# Editing a minibinder against acyl carrier protein

The target is acyl carrier protein from Acidimicrobiales.

Target sequence: MSDDTFAWVRAQLAGVLGLPEDDIARGSRLADDLDADSIDLIEVVNKAEVAFGIEIPEDDLYDIESVDEFVQLVDARRTDA

Starting binder: MKKESRKERRKKFRKKLFKRLEELIEELEEMPDEGSEEVEYYLEEAKSVLKAVEEDEIDDDEVLFYLRYISKDVLKFAAEQQ

Predicted structure:
Amino acid sequence: MSDDTFAWVRAQLAGVLGLPEDDIARGSRLADDLDADSIDLIEVVNKAEVAFGIEIPEDDLYDIESVDEFVQLVDARRTDA
Amino acid sequence: MKKESRKERRKKFRKKLFKRLEELIEELEEMPDEGSEEVEYYLEEAKSVLKAVEEDEIDDDEVLFYLRYISKDVLKFAAEQQ
């Protein structure tokens, strides 16, 4: 697993949510801790698909609760692509 | 303890959808090849969705589908114009 994906995702979440990167950890809960919603996540997902040339199945997104789970999903698609 | 009602959460969510669509439209209007066939197509589509949100004629799921799949194509197009 690449730490690249975490660093990238953290930076994008910080920008989309208007939070400092330091407030975002692997264990952060997207909704409960960061107040992210579906609109915020779609924006980051779309950016990831464009930036990395990958496709992230929407069905996999509904189960994501934490930053680490999101990072793993993106990283898995980067590895398979 | 402050709890948002279901109606208040939906209203807040819809307002956010509207703002995201406005930003998309602004990005398209600022493109160097304004007036091209592709830009005109995306603008008409985005404005139609925005109007449907304003008039409560579109479900949240439909707007999310637009943002998920169609606005990604706009983002790719915008990146290629930079």

Every structure and binding outcome here is a computed prediction, and none has been measured.

## 1. Lys16Arg

Q: Binder Lys16, in helix 1, lies against target Asp37 and Ile39 and forms salt bridges with Asp37 and Asp40. Would Lys16Arg help or hurt predicted binding?

A: Help, and the edit is carried forward. Arginine keeps both bridges and the Ile39 contact. Its broader charged group may span the two carboxylates better.

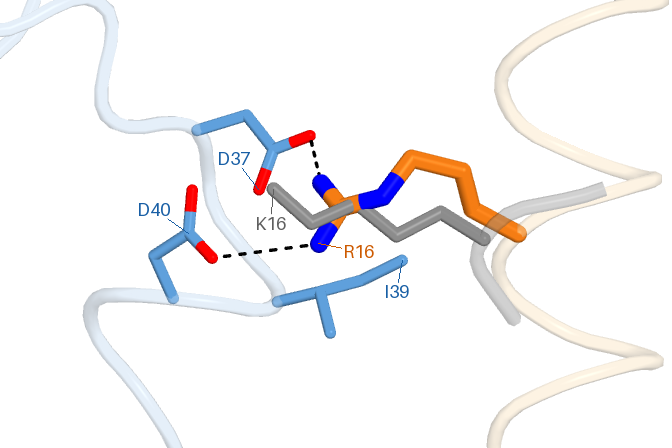
Lys16Arg beside target Asp37, Ile39 and Asp40, with the old side chain gray, the new one orange and target residues blue. Dashes in these pictures mark polar contacts in a single prediction; some don't hold up in repeat predictions, and the text doesn't count them.

## 2. Arg68Ala

Q: Binder Arg68, in helix 3, touches target Ile42, pairs with Glu49 and makes backbone-mediated hydrogen bonds with Asn46 and Ile56. Is Arg68Ala predicted to improve on the best design so far?

A: No, a large step backward. No reliable binding arrangement emerges, probably because alanine lacks both the reach and the charge of arginine.

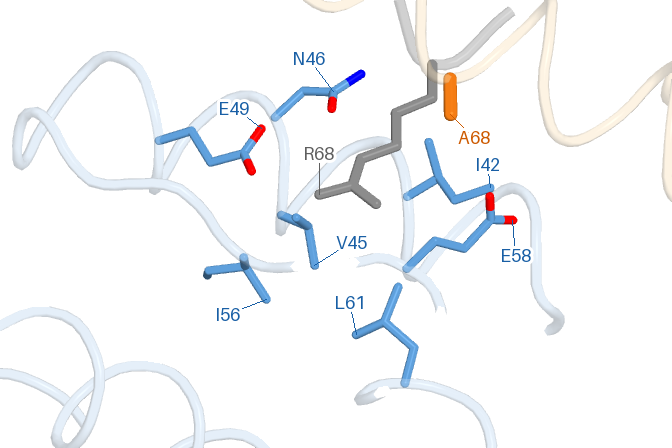
Arg68Ala with target Ile42, Asn46, Glu49 and Ile56.

## 3. Arg16Glu

Q: Binder Arg16 bridges target Asp37 and Asp40. What is Arg16Glu likely to do to binding?

A: Likely diminish it greatly. The binder's placement becomes uncertain, plausibly because the two aspartates repel glutamate.

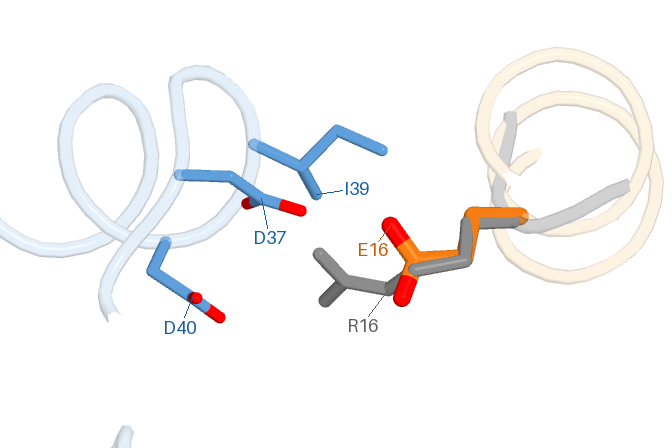
Arg16Glu overlaid on the earlier pose, near target Asp37, Ile39 and Asp40.

## 4. Met1Ser, Lys76Leu

Q: Binder Met1, in a loop, has no lasting target contact, while Lys76 in helix 3 touches target Val50. Would Met1Ser with Lys76Leu help or hurt the modelled interaction?

A: Help, and both are kept. Ser1 stays off the interface, and Leu76 still meets Val50. Leucine may suit that nonpolar neighbor better, though neither edit is tested alone.

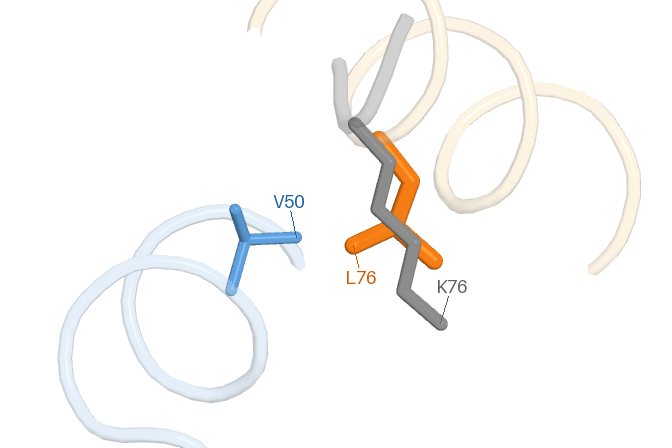
Lys76Leu beside target Val50.

## 5. Phe13Met, Glu55Lys, Asp59Ser, Arg68Ala

Q: Binder Phe13, in helix 1, covers target Asp37, Ser38 and Ile39, and binder Arg68 pairs with target Glu49. The binder's Glu55 (helix 2) and Asp59 (loop) lack steady partners. Are these four edits a predicted improvement?

A: No, a major setback, with no dependable complex. Arg68Ala is damaging alone and could explain this, so the other edits cannot be judged.

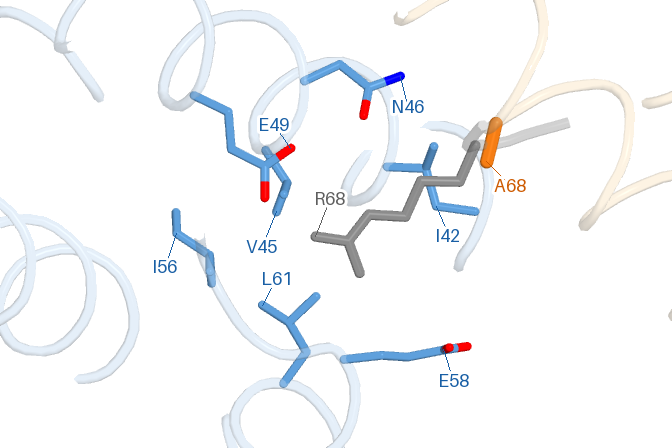
Arg68Ala among target Ile42, Asn46, Glu49 and Ile56.

## 6. Arg16Asn, Leu17Asn, Ser71Tyr, Leu76Phe

Q: Binder Arg16 bridges the target's aspartate pair, while binder Leu17, Ser71 and Leu76 meet target Ile39, Asn46 and Val50, respectively. What are these edits likely to do to binding?

A: Likely weaken it sharply. The binder finds no convincing position. Lost charge and nonpolar surface in helix 1, or added bulk in helix 3, could be responsible.

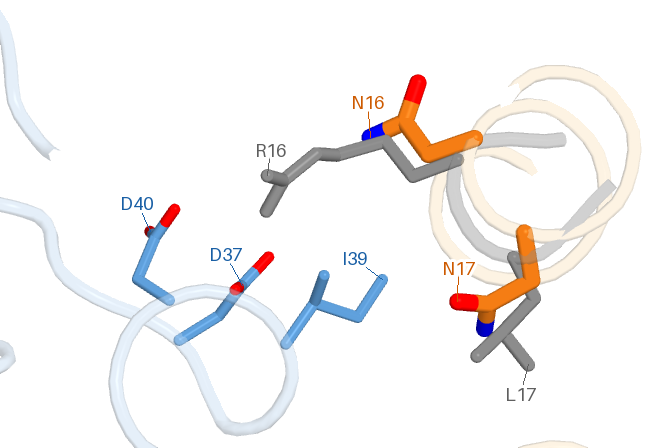
Arg16Asn and Leu17Asn overlaid on the earlier pose, with target Asp37, Ile39 and Asp40.

## 7. Arg16Ser

Q: Binder Arg16 touches target Ile39 while pairing with Asp37 and Asp40. Would Arg16Ser help or hurt predicted binding?

A: Hurt, badly, leaving no trustworthy placement. Serine brings no negative charge, so simply losing the long, positive side chain appears to be enough.

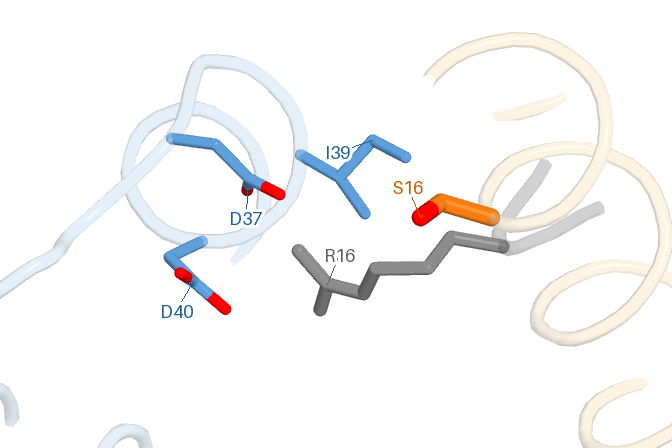
Arg16Ser near target Asp37, Ile39 and Asp40.

## 8. Phe13Asn

Q: The ring of binder Phe13 rests on target Asp37, Ser38 and Ile39. Is Phe13Asn predicted to beat the best design so far?

A: No, it is roughly equal and is not kept. Asparagine only grazes Asp37 and Ile39, which suggests the ring is dispensable.

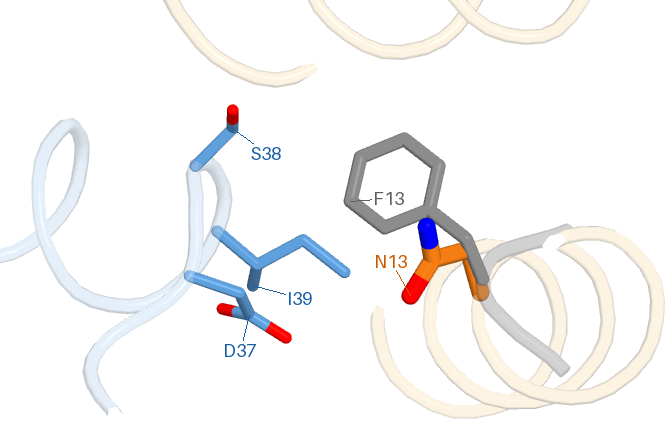
Phe13Asn with target Asp37, Ser38 and Ile39.

## 9. Phe13Met

Q: Binder Phe13 still covers target Asp37 through Ile39. What is Phe13Met likely to do to binding?

A: Likely enhance it, so it is carried forward. Methionine contacts Asp37 and Ile39, although binder Leu67 loses its contact with target Ile39. A flexible nonpolar chain may fit better than a rigid ring while supplying packing that asparagine cannot.

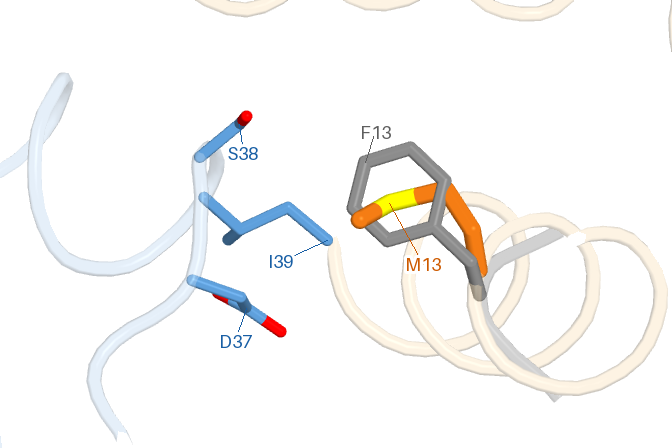
Phe13Met with target Asp37, Ser38 and Ile39.

## 10. Lys11Glu, Tyr42Phe, Glu54Ala, Ala78Gln

Q: Binder Lys11 (helix 1), Tyr42 and Glu54 (helix 2), and Ala78 (helix 3) make no sustained target contact. Would these edits help or hurt the modelled interaction?

A: Help, and all four are kept. The new residues also lack steady target partners, so contacts do not explain the gain.

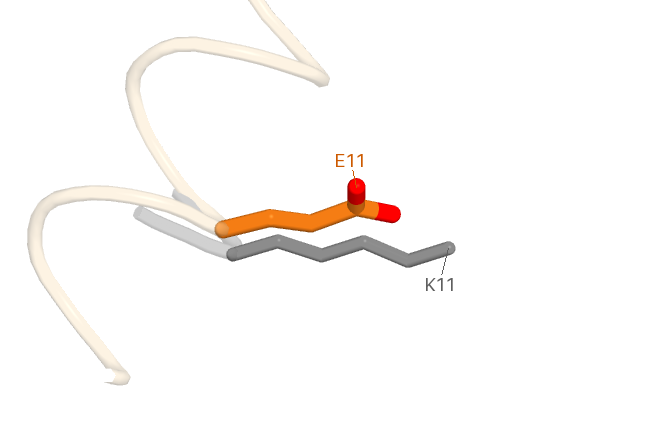
Lys11Glu, with no target residue close enough to draw.

## 11. Leu17Met, Ser71Gly

Q: Binder Leu17 sits against target Ile39, and binder Ser71 just brushes target Asn46. Is Leu17Met with Ser71Gly a predicted improvement?

A: No, it is far worse. Both positions keep their partners, but other contacts shift. Binder Met13, Leu64 and Leu67 lose target Asp37, Ile39 and Ile42, respectively, while new contacts form with target Asn46 and Glu58. Glycine may loosen helix 3, or methionine may disturb the packing around target Ile39.

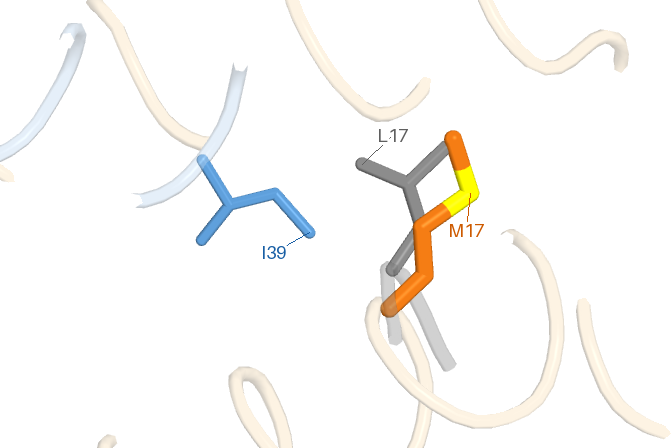
Leu17Met beside target Ile39.

## 12. Leu17Gln, Leu64Glu, Arg68Gln, Leu75Phe

Q: Binder Leu17 and Leu64 share target Ile39, binder Arg68 pairs with target Glu49, and binder Leu75 meets target Asn46 and Val50. What are these edits likely to do to binding?

A: Likely diminish it severely, and no credible complex forms. Polar groups facing an isoleucine, added negative charge and the lost salt bridge are all plausible causes.

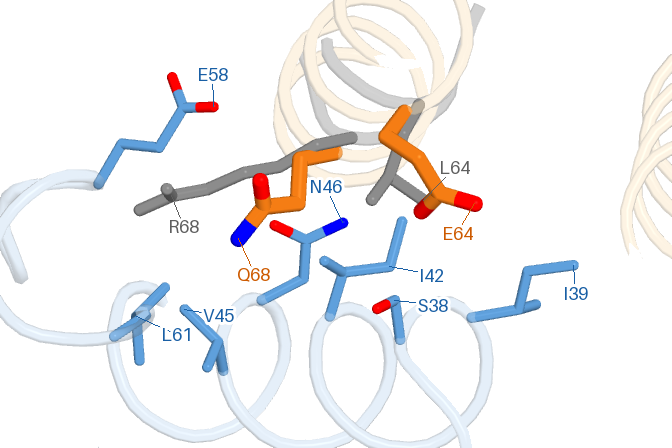
Arg68Gln and Leu64Glu overlaid on the earlier pose, near target Ser38, Ile39, Ile42 and Asn46.

## 13. Arg20Met

Q: Binder Arg20, in helix 1, forms a salt bridge with target Glu43. Would Arg20Met help or hurt predicted binding?

A: Hurt, considerably. The binder can no longer be placed reliably. Methionine is long but neutral, which points to the charge as what matters.

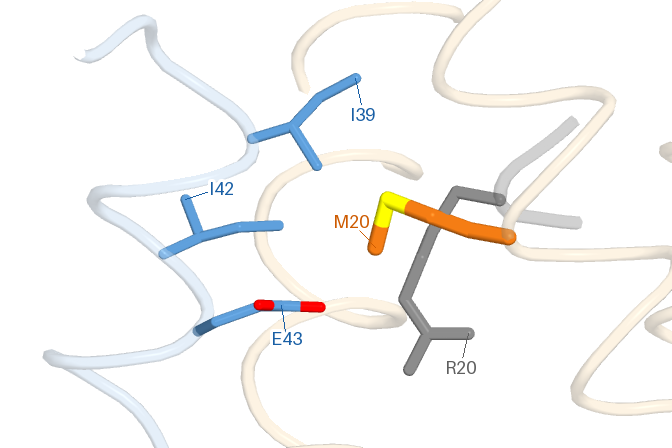
Arg20Met overlaid on the earlier pose, with target Ile39, Ile42 and Glu43.

## 14. Tyr69Leu

Q: Binder Tyr69, in helix 3, hydrogen-bonds to target Glu58 in the starting design but now has no steady partner. Is Tyr69Leu a predicted improvement?

A: No, it is about level, and tyrosine stays. Leucine gains no lasting contact, and binder Leu75 slips off target Val50. Position 69 seems to contribute little.

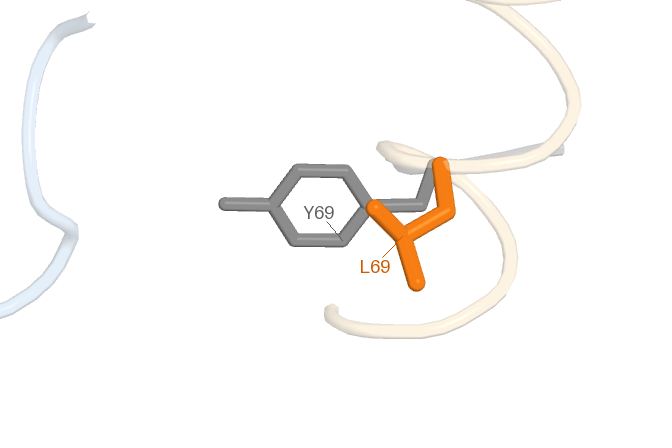
Tyr69Leu, with no target residue near enough to show.

## 15. Arg16Tyr, Leu67Met, Arg68Tyr, Leu76Ile

Q: Binder Arg16 and Arg68 pair with target carboxylates, while binder Leu67 and Leu76 touch target Ile42 and Val50, respectively. What are these edits likely to do to binding?

A: Likely reduce it greatly, with no clear docking arrangement. Tyrosine cannot replace either arginine's salt bridges, a probable cause, though the leucine edits may contribute.

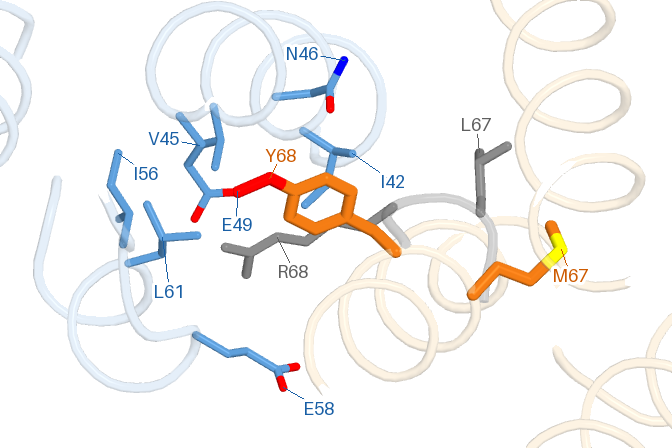
Arg68Tyr and Leu67Met near target Ile42, Asn46, Glu49 and Ile56.

## 16. Arg16Ile, Leu64Met, Arg68Phe, Lys72Tyr

Q: Binder Arg16 bridges target Asp37 and Asp40, binder Leu64 touches target Ser38, Ile39 and Ile42, and binder Arg68 and Lys72 share target Glu49. Would these edits help or hurt the modelled interaction?

A: Hurt, heavily, leaving the complex uncertain. Nonpolar bulk seems a poor substitute for positive charge on this acidic surface, but the variant isolates no single edit.

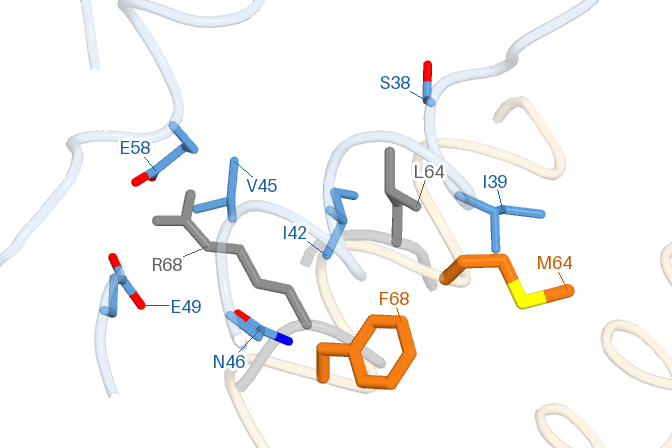
Arg68Phe and Leu64Met with target Ser38, Ile39, Ile42 and Glu49.

## 17. Leu75Val

Q: Binder Leu75, in helix 3, lies against target Asn46 and Val50. Is Leu75Val predicted to improve on the best design so far?

A: No, a large step backward. Valine keeps Val50 but loses Asn46. Its shorter reach and weaker preference for helices may both matter.

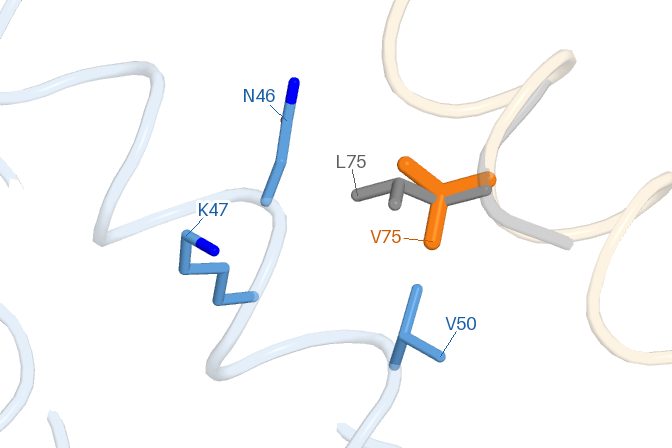
Leu75Val beside target Asn46, Lys47 and Val50.

## 18. Arg68Ile

Q: Binder Arg68 lies along target Ile42 and bonds with Asn46, Glu49 and Ile56. What is Arg68Ile likely to do to binding?

A: Likely diminish it greatly. As with alanine, no reliable placement emerges, suggesting that nonpolar bulk cannot replace arginine's charged, hydrogen-bonding tip.

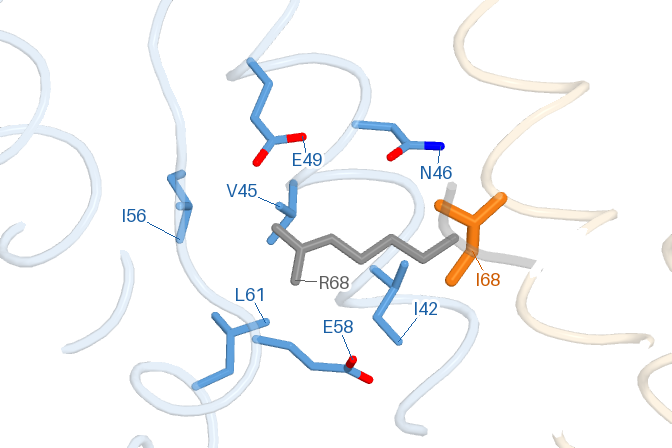
Arg68Ile with target Ile42, Asn46, Glu49 and Ile56.

## What this target wants from a binder

The best design overall is variant 10, predicted to be far better than the start. It carries Met1Ser, Lys11Glu, Phe13Met, Lys16Arg, Tyr42Phe, Glu54Ala, Lys76Leu and Ala78Gln.

Final binder: SKKESRKERREKMRKRLFKRLEELIEELEEMPDEGSEEVEYFLEEAKSVLKAVAEDEIDDDEVLFYLRYISKDVLLFQAEQQ

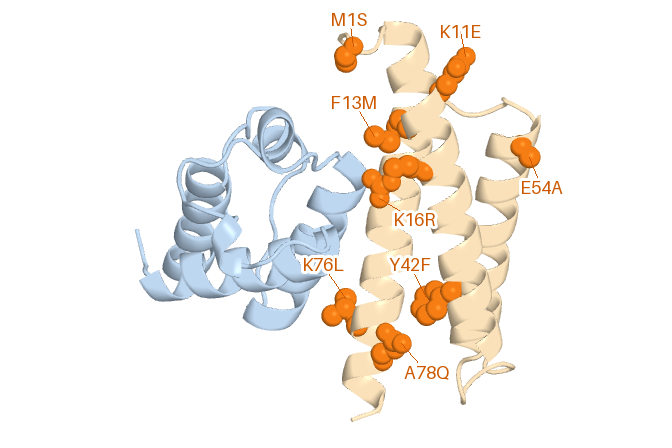
The final complex, with the target pale blue, the binder pale orange and side chains that differ from the start as orange spheres.

The predictions favor positive side chains on binder helices 1 and 3, facing the target's acids: Arg16 for target Asp37 and Asp40, Arg20 for target Glu43, and Arg68 and Lys72 for target Glu49. Single edits support all three arginines, while Lys72 is never changed alone.

They also favor nonpolar packing beside those charges. Binder Met13 and the leucines at 17, 64, 67, 75 and 76 together cover target Ile39, Ile42 and Val50, with the most direct evidence for Met13 and Leu75.

The predictions argue against neutralizing those arginines, reversing the charge at binder position 16, shortening Leu75 to valine, or combining Leu17Met with Ser71Gly.